# Reshaping a minibinder for a Heimdallarchaeum HIT family protein

Our target, a HIT family protein from Heimdallarchaeum: MGCSWCDLDNSSNYFIYTSEHFNVYLSEDQSLLGRLILVLNRHASSLSDLTSEEIQDFFSNVKIIEKTLAESFGATMFNWSCLMNNSYKEQPCFPHVHWHCRPPYAHDVSFTGQVFSDPDFAHHYNNKRKLTVSSEVQHMIITSIRTSIKNNFTIL

Our starting binder: DEFENALFGLEEVKKGEYKLTILGKKITIPMNEEEKEKIKKFLEKLKKNPEKFLEAGYSEEEVKEIIK

Predicted starting complex, target first:
């Protein structure tokens, strides 16, 4: 097999949770605090190949994720994109449907004593800007997201 | 009860990971024993009191299906 997305599983240090049709991982790049990736559980090379059930599950994840990131970190808005570019950088290529969730912030966010700033808010992303966090901070981000998700199932 | 089981559930799929089902929607997420017990009690409460779903953020359409 040549598809790295197909090989990614729940043992990843980036893993957050699995829905019926997507595995959800924290992005290595935390220039936008809480940025994450939804990866389709089966190999499909284009959005047009998704089943109705997969499409519905994607939007169920949108509701969960947007509420969670707003509550955990104060995210101002959400940009969702299925960007396939990296799958085509090597030959042979194995494109696999995945969605980025980028949560821009209109304000600075303090998390674990570290301040996260979004100087490009409401503008085009700076492709050169990347923020890698320590494994401890990464774990804290994931834990905060997981806790918020679990709490939202028990709102009462 | 088969109807209720299809709509609600909490199942350990491997050590420390649970499949949570609410209204047929499923996620699998790590949780500890305290979180598991809290969610279990919440699911039991929802099964007994369907009107509480509106307070938990479910739509009127979803509650109507539950009460039906």
């Amino acid at each position: 097999m040549g598809c790295s997305w197909c090989d990614l599983d729940n043992s990843s240090n980036y893993f957050i949770y699995t829905s019926e049709h997507f595995n959800v991982y924290l992005s290595e790049d935390q220039s936008l605090l809480g940025r994450l990736i939804l990866v389709l559980n089966r190999h499909a090379s284009s959005l047009s190949d998704l089943t109705s059930e997969e499409i519905q599950d994607f939007f169920s994840n949108v509701k969960i994720i947007e509420k969670t990131l707003a509550e955990s970190f104060g995210a101002t808005m959400f940009n969702w994109s299925c960007l396939m570019n990296n799958s085509y950088k090597e030959q042979p290529c194995f494109p696999h449907v995945h969605w980025h969730c980028r949560p821009p912030y209109a304000h600075d966010v303090s998390f674990t004593g570290q301040v996260f700033s979004d100087p490009d808010f409401a503008h085009h992303y700076n492709n050169k800007r990347k923020l890698t966090v320590s494994s401890e901070v990464q774990h804290m981000i994931i834990t905060s997201i997981r806790t918020s998700i679990k709490n939202n199932f028990t709102i009462l | 009860d088969e109807f209720e089981n299809a709509l609600f559930g909490l199942e350990e799929v491997k050590k420390g990971e649970y499949k949570l089902t609410i209204l047929g929607k499923k996620i699998t997420i790590p949780m500890n024993e305290e979180e598991k017990e809290k969610i279990k009690k919440f699911l039991e409460k929802l099964k007994k009191n369907p009107e509480k779903f509106l307070e938990a953020g479910y739509s009127e359409e979803e509650v109507k299906e539950i009460i039906k």

Every structure and binding outcome here came from computational prediction, and none from an assay.

## 1. I22K and L46N

These swaps rendered the binder less potent in the prediction. On the binder's second strand, I22 had rested against target F153, while L46, in its first helix, had grazed target L156. Both lost greasy character, the mutant could not be placed reliably, and the parent sequence stayed.

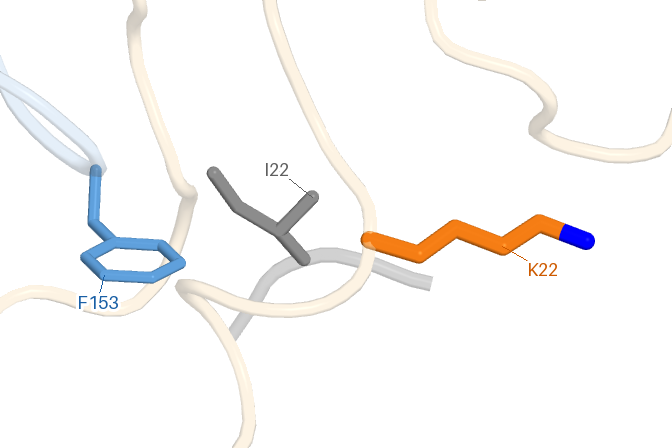
I22K beside target F153, with the old side chain gray, the new one orange and target residues blue. Dashes in these pictures mark polar contacts in a single prediction; a bond that most other predictions lack is treated as absent in the text.

## 2. P30Y and I39K

Carrying these, the binder was greatly impaired in predicted binding and was dropped. Its third-strand P30 had lain against target F15 and R146, with a backbone hydrogen bond to K150. Its first-helix I39 had touched target K150 and T154, so a lysine there may have met charge repulsion. No dependable pose emerged.

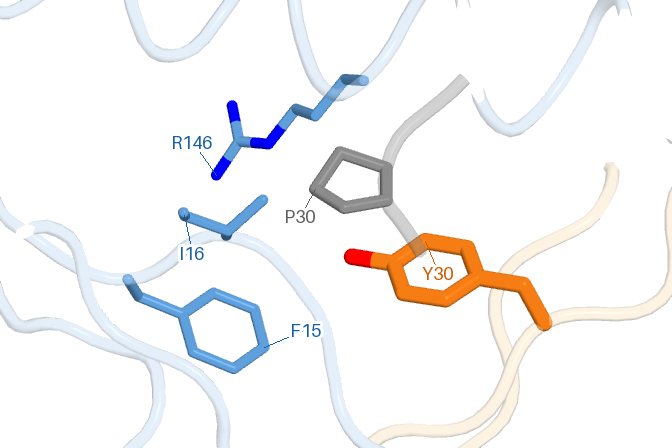
P30Y, laid onto the parent's pose, with target F15, I16 and R146.

## 3. E17L

Set against the parent sequence, this mutant was a stronger predicted binder. On the second strand, glutamate had only brushed target N10 and F15, whereas leucine settled against N10. Binder K14 gained a hydrogen bond to N10 too, although M31 left target K150. An uncharged side chain perhaps fitted this loop more closely. We carried E17L forward.

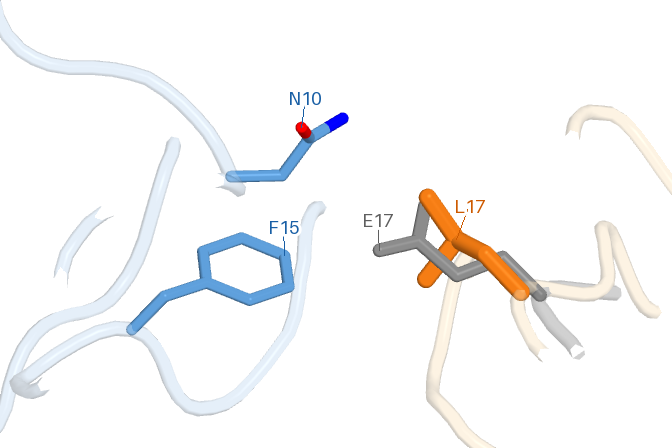
E17L with target N10 and F15.

## 4. T28S and F42L

With these swaps, predicted affinity stayed about where it was, and neither was kept. Serine preserved the third strand's hydrogen bond to target T18, which runs between backbones and needs no particular side chain. In the first helix, leucine scarcely reached target T154, where F42 had rested, but new contacts elsewhere may have compensated.

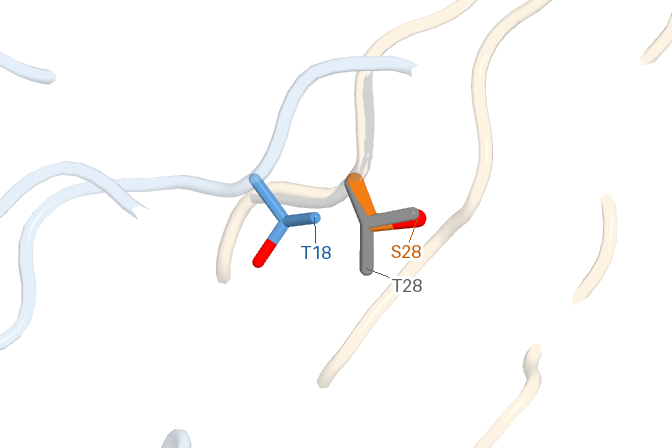
T28S with target T18.

## 5. K14I and A56L

Here the predicted bond with the target was far weaker than in the parent sequence. Isoleucine could not supply first-strand K14's hydrogen bond to target N10, and leucine added bulk where second-helix A56 had skimmed target I155 and L156. With no trustworthy pose to separate their effects, both were discarded.

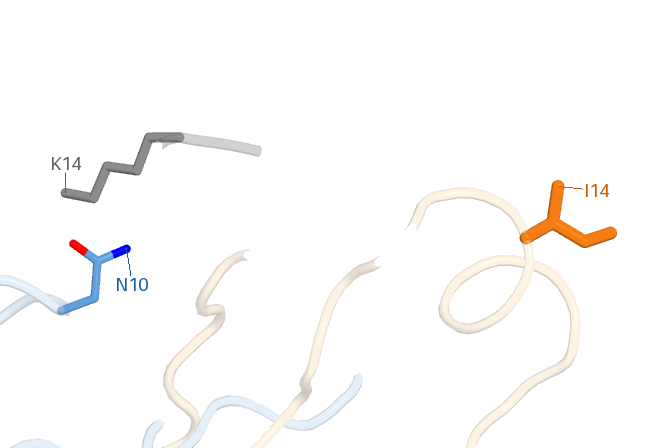
K14I, laid onto the parent's pose, with target N10.

## 6. E55D

Carrying E55D, the binder was predicted to be about level with the parent sequence. Neither acid made lasting contact with the target from this second-helix position, so shortening it presumably mattered little. E55 stayed.

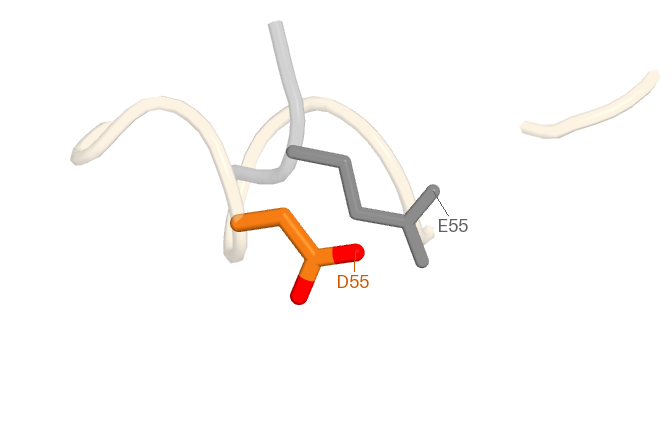
E55D, with no target residue near enough to draw.

## 7. F42Y

F42Y rendered the binder neither more nor less potent in the prediction. Tyrosine kept phenylalanine's contact with target T154 and added a hydrogen bond to its backbone. That bond may only have repaid the cost of taking the hydroxyl out of water, and the swap was not adopted.

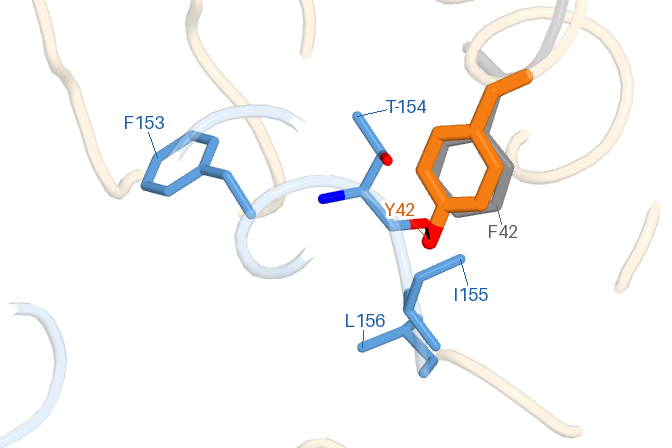
F42Y with target F153, T154, I155 and L156.

## 8. I22K and K40L

With this pair, the binder was improved in predicted binding, and the mutant became the parent sequence. K22 still leaned on target F153, as isoleucine had, but also hydrogen-bonded to the backbone of N152 and I155. Lysine can do both, with its greasy stem and charged tip. First-helix position 40 had no stable target contact before or after. The new bonds offered a plausible explanation, but I22K had fared worse alongside L46N, so it could not take sole credit.

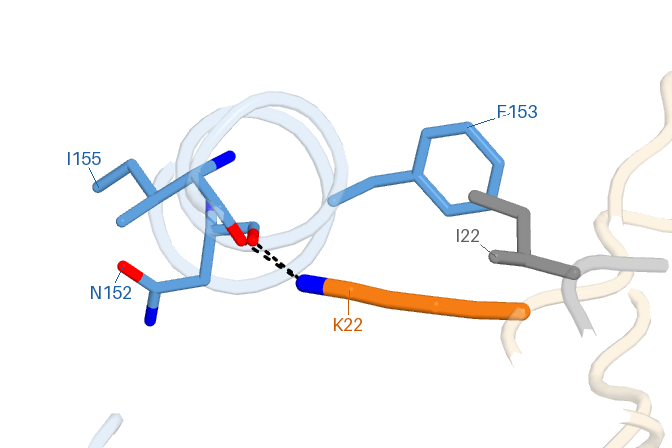
I22K with target N152, F153 and I155.

## 9. P30I, E35Q and F42T

This mutant was a far weaker predicted binder than the parent sequence and was rejected. It replaced the proline beside target F15 and R146, neutralized the first-helix glutamate that formed a salt bridge with target K150, and removed the ring lying against target F153, T154 and L156. No reliable complex showed which loss mattered.

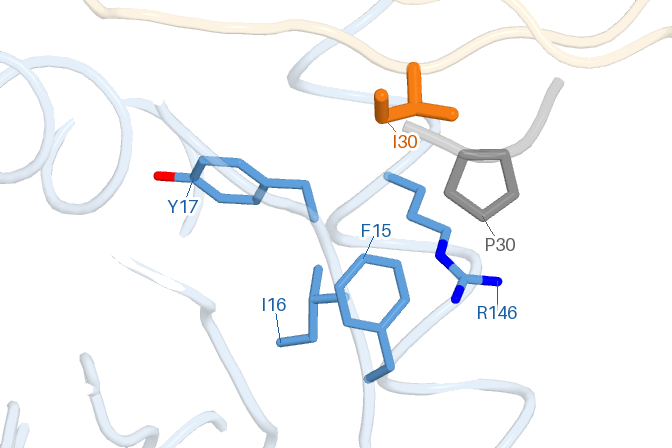
P30I, laid onto the parent's pose, with target F15, I16, Y17 and R146.

## 10. I29W and F42Y

With these swaps, predicted affinity fell sharply, and we kept neither. Third-strand I29 had nestled among target Y17, R146, I149 and K150, where tryptophan may simply have been too large. The mutant's pose was uncertain, but F42Y alone had been neutral in an earlier parent, which pointed suspicion at I29W.

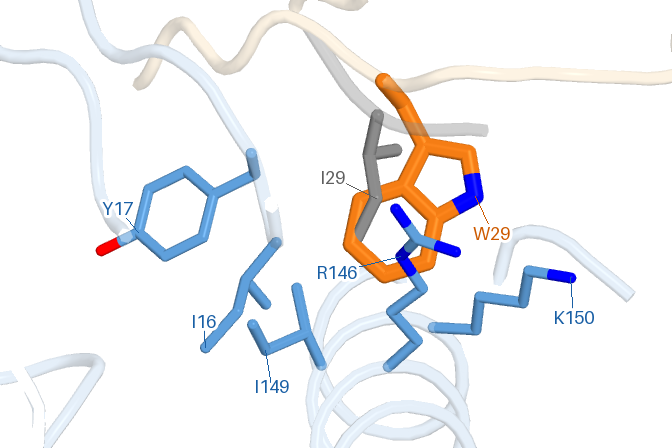
I29W with target I16, Y17, R146, I149 and K150.

## 11. K14L, F42H and L46G

In this mutant, the predicted bond was much weaker, so the parent sequence stood. Binder K14 had only grazed target N10, but F42 and L46 had together covered the target's tail from F153 to L156. Histidine and glycine offer less greasy surface, and glycine may also have loosened the helix. No convincing pose was found.

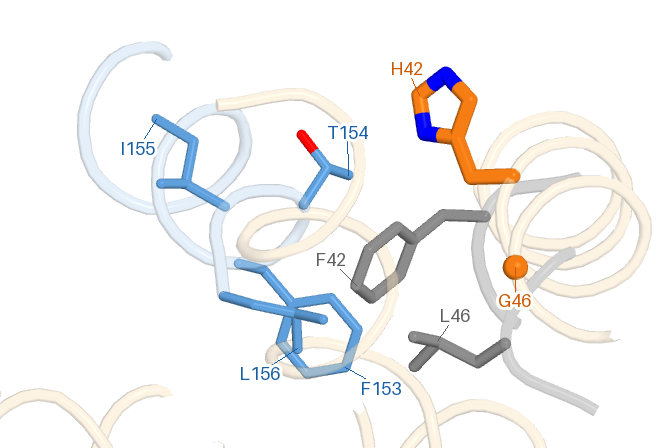
F42H and L46G, laid onto the parent's pose, with target F153, T154, I155 and L156.

## 12. K14T and L43E

Carrying these, the binder was probably far weaker than the parent sequence, and we set it aside. Binder K14 had made only glancing contact with target N10, while first-helix L43 had pressed against target F153. A charge beside that ring could be costly, though the mutant gave no firm pose to check.

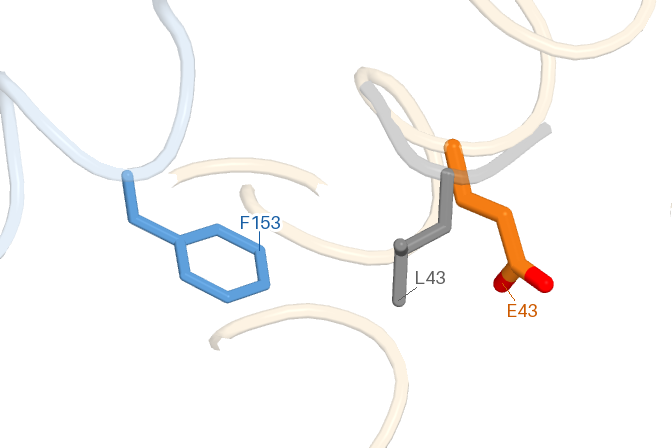
L43E, laid onto the parent's pose, with target F153.

## 13. A6S, F42T and L46N

These swaps rendered the binder more potent in the prediction, and all were carried forward. Loop position 6 remained without a lasting target contact. Of F42's partners, target F153, T154 and L156, threonine kept only T154. N46 retained leucine's contact with target L156 and added a hydrogen bond to the T154 backbone, while binder K25 and I27 picked up F153. F42T and L46N had each appeared in weaker mutants, so the combination probably mattered, perhaps because the smaller residue made room for asparagine.

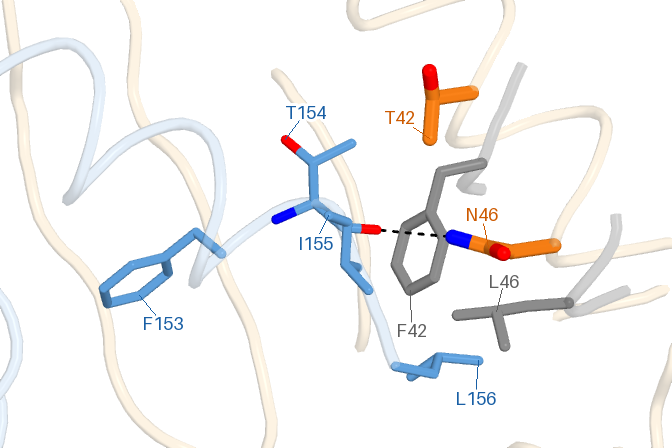
F42T and L46N with target F153, T154, I155 and L156.

## 14. T21I, P30K and K52D

Carrying these, the binder was severely impaired in predicted binding, had no credible pose and was dropped. Second-strand T21 had brushed target F153, and second-helix K52 had lain along target L156. Lysine at 30 would have brought positive charge near target R146. Every replacement of P30 had now fared badly, though never as a lone swap.

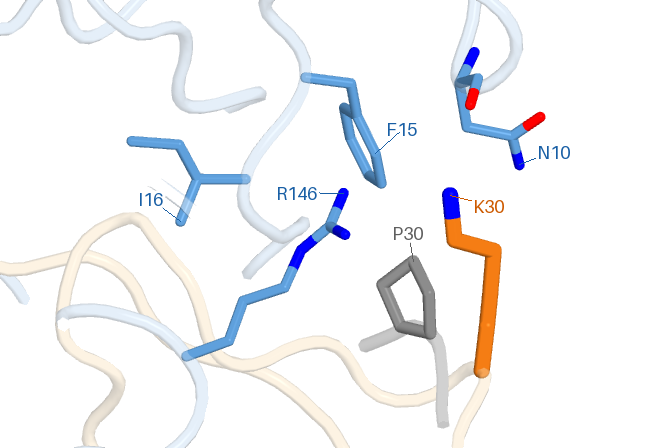
P30K, laid onto the parent's pose, with target N10, F15, I16 and R146.

## 15. K22H and E35W

Set against the parent sequence, this mutant was a much weaker predicted binder, and it went no further. H22 touched target F153 and I155 but lacked lysine's backbone hydrogen bonds. W35 spread over target T147, K150 and N151 but gave up the salt bridge, and binder P30 lost its bond to K150. Extra surface apparently could not replace these polar links.

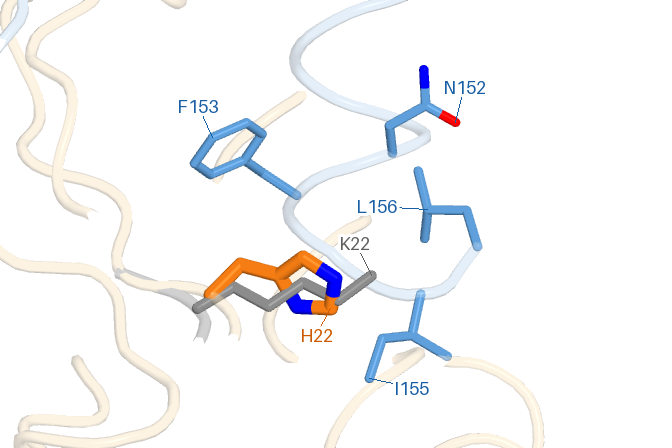
K22H with target N152, F153, I155 and L156.

## 16. K26H and K52W

With these swaps, predicted affinity decreased, and neither was retained. Third-strand K26 had lain against target E20, whereas histidine, shorter and mostly neutral, only skimmed T18, S19 and E20. W52 added target T154 to lysine's contact with L156, but binder L20, K25 and L43 lost contacts, suggesting a disturbed fit.

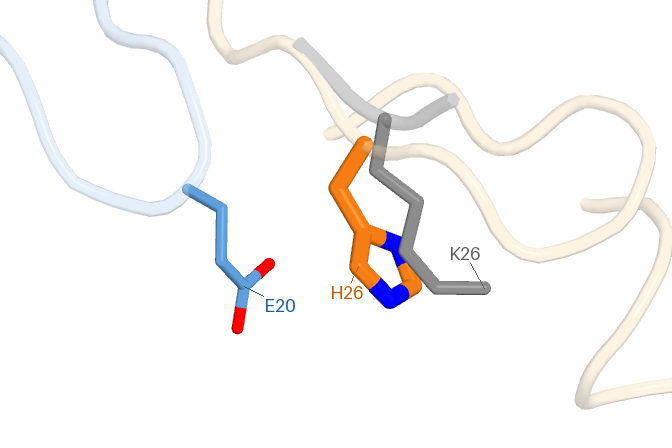
K26H with target E20.

## 17. I39Q

In the I39Q mutant, the predicted bond was weaker than in the parent sequence, which we kept. Glutamine traded isoleucine's snug fit against target K150 and T154 for a hydrogen bond to the K150 backbone. Nearby contacts shifted, and binder K22 lost its bond to target I155. This spot seemed to prefer a hydrophobic side chain.

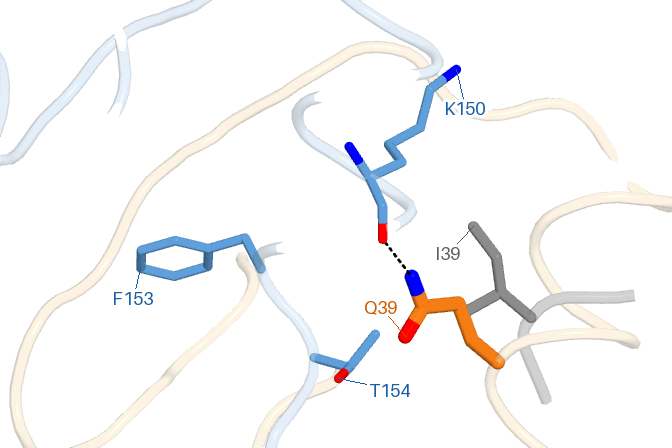
I39Q with target K150, F153 and T154.

## 18. E35G and N46S

Carrying these, the binder was probably much weaker than the parent sequence, and both were rejected. Glycine erased the salt bridge to target K150, and serine may have been too short to reproduce N46's bond to the target's T154 backbone. The mutant could not be positioned with any certainty.

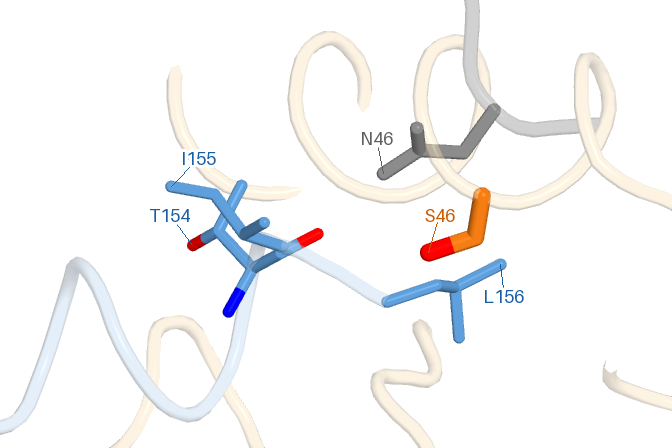
N46S, laid onto the parent's pose, with target T154, I155 and L156.

## 19. K22L

K22L rendered the binder far less potent in the prediction and was not kept. Leucine still touched target F153 but could not hydrogen-bond to the backbone of N152 and I155, and binder L20, K25 and L43 lost contacts too. This lone swap suggested that lysine's tip mattered greatly.

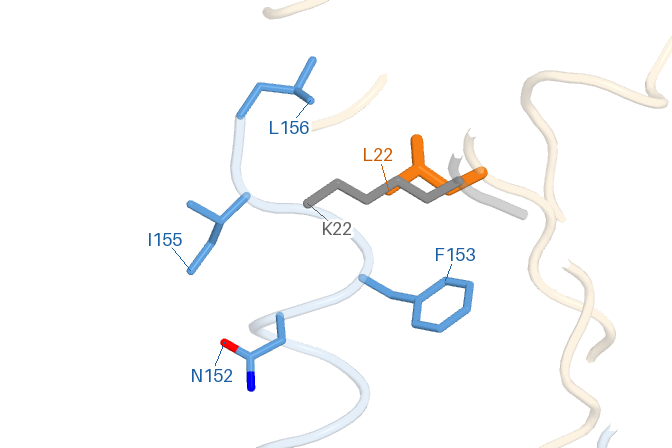
K22L with target N152, F153, I155 and L156.

## What the predictions favored

The best design came from mutant 13 and carried A6S, E17L, I22K, K40L, F42T and L46N. It was predicted to bind far better than the start, with a confidently modelled interface.

Its sequence: DEFENSLFGLEEVKKGLYKLTKLGKKITIPMNEEEKEKILKTLEKNKKNPEKFLEAGYSEEEVKEIIK

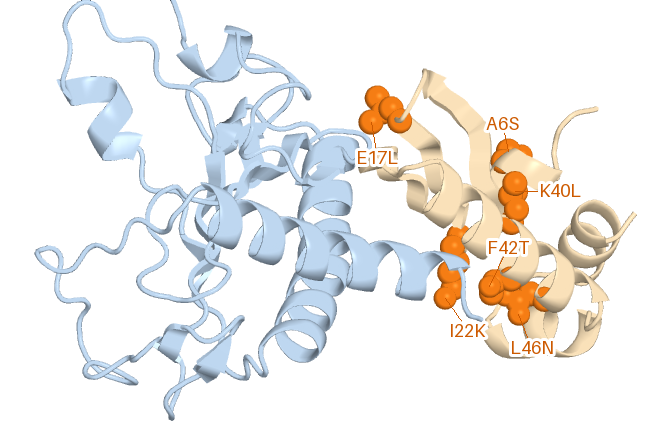
The whole final complex, with the target pale blue, the binder pale orange and side chains that differ from the start as orange spheres.

So what did this target want? The predictions favored a binder strand paired with target T18 through the backbone at position 28, where threonine or serine served. Around it, binder I27, I29 and P30 supplied compact hydrophobic contacts, and K26 lay against target E20. Along the target's last helix, they favored hydrophobic residues at binder positions 20 and 39 and an acid at 35 facing target K150. At the target's tail, they favored hydrogen bonds to the backbone from binder K22 and N46, the latter alongside a small T42. Farther out, leucine did better than glutamate at binder position 17.

The clearest things to avoid were leucine in place of K22 and glutamine in place of I39. On the weaker evidence of combined swaps, the predictions also argued against replacing binder P30 or E35, enlarging I29 and putting a charge at 43.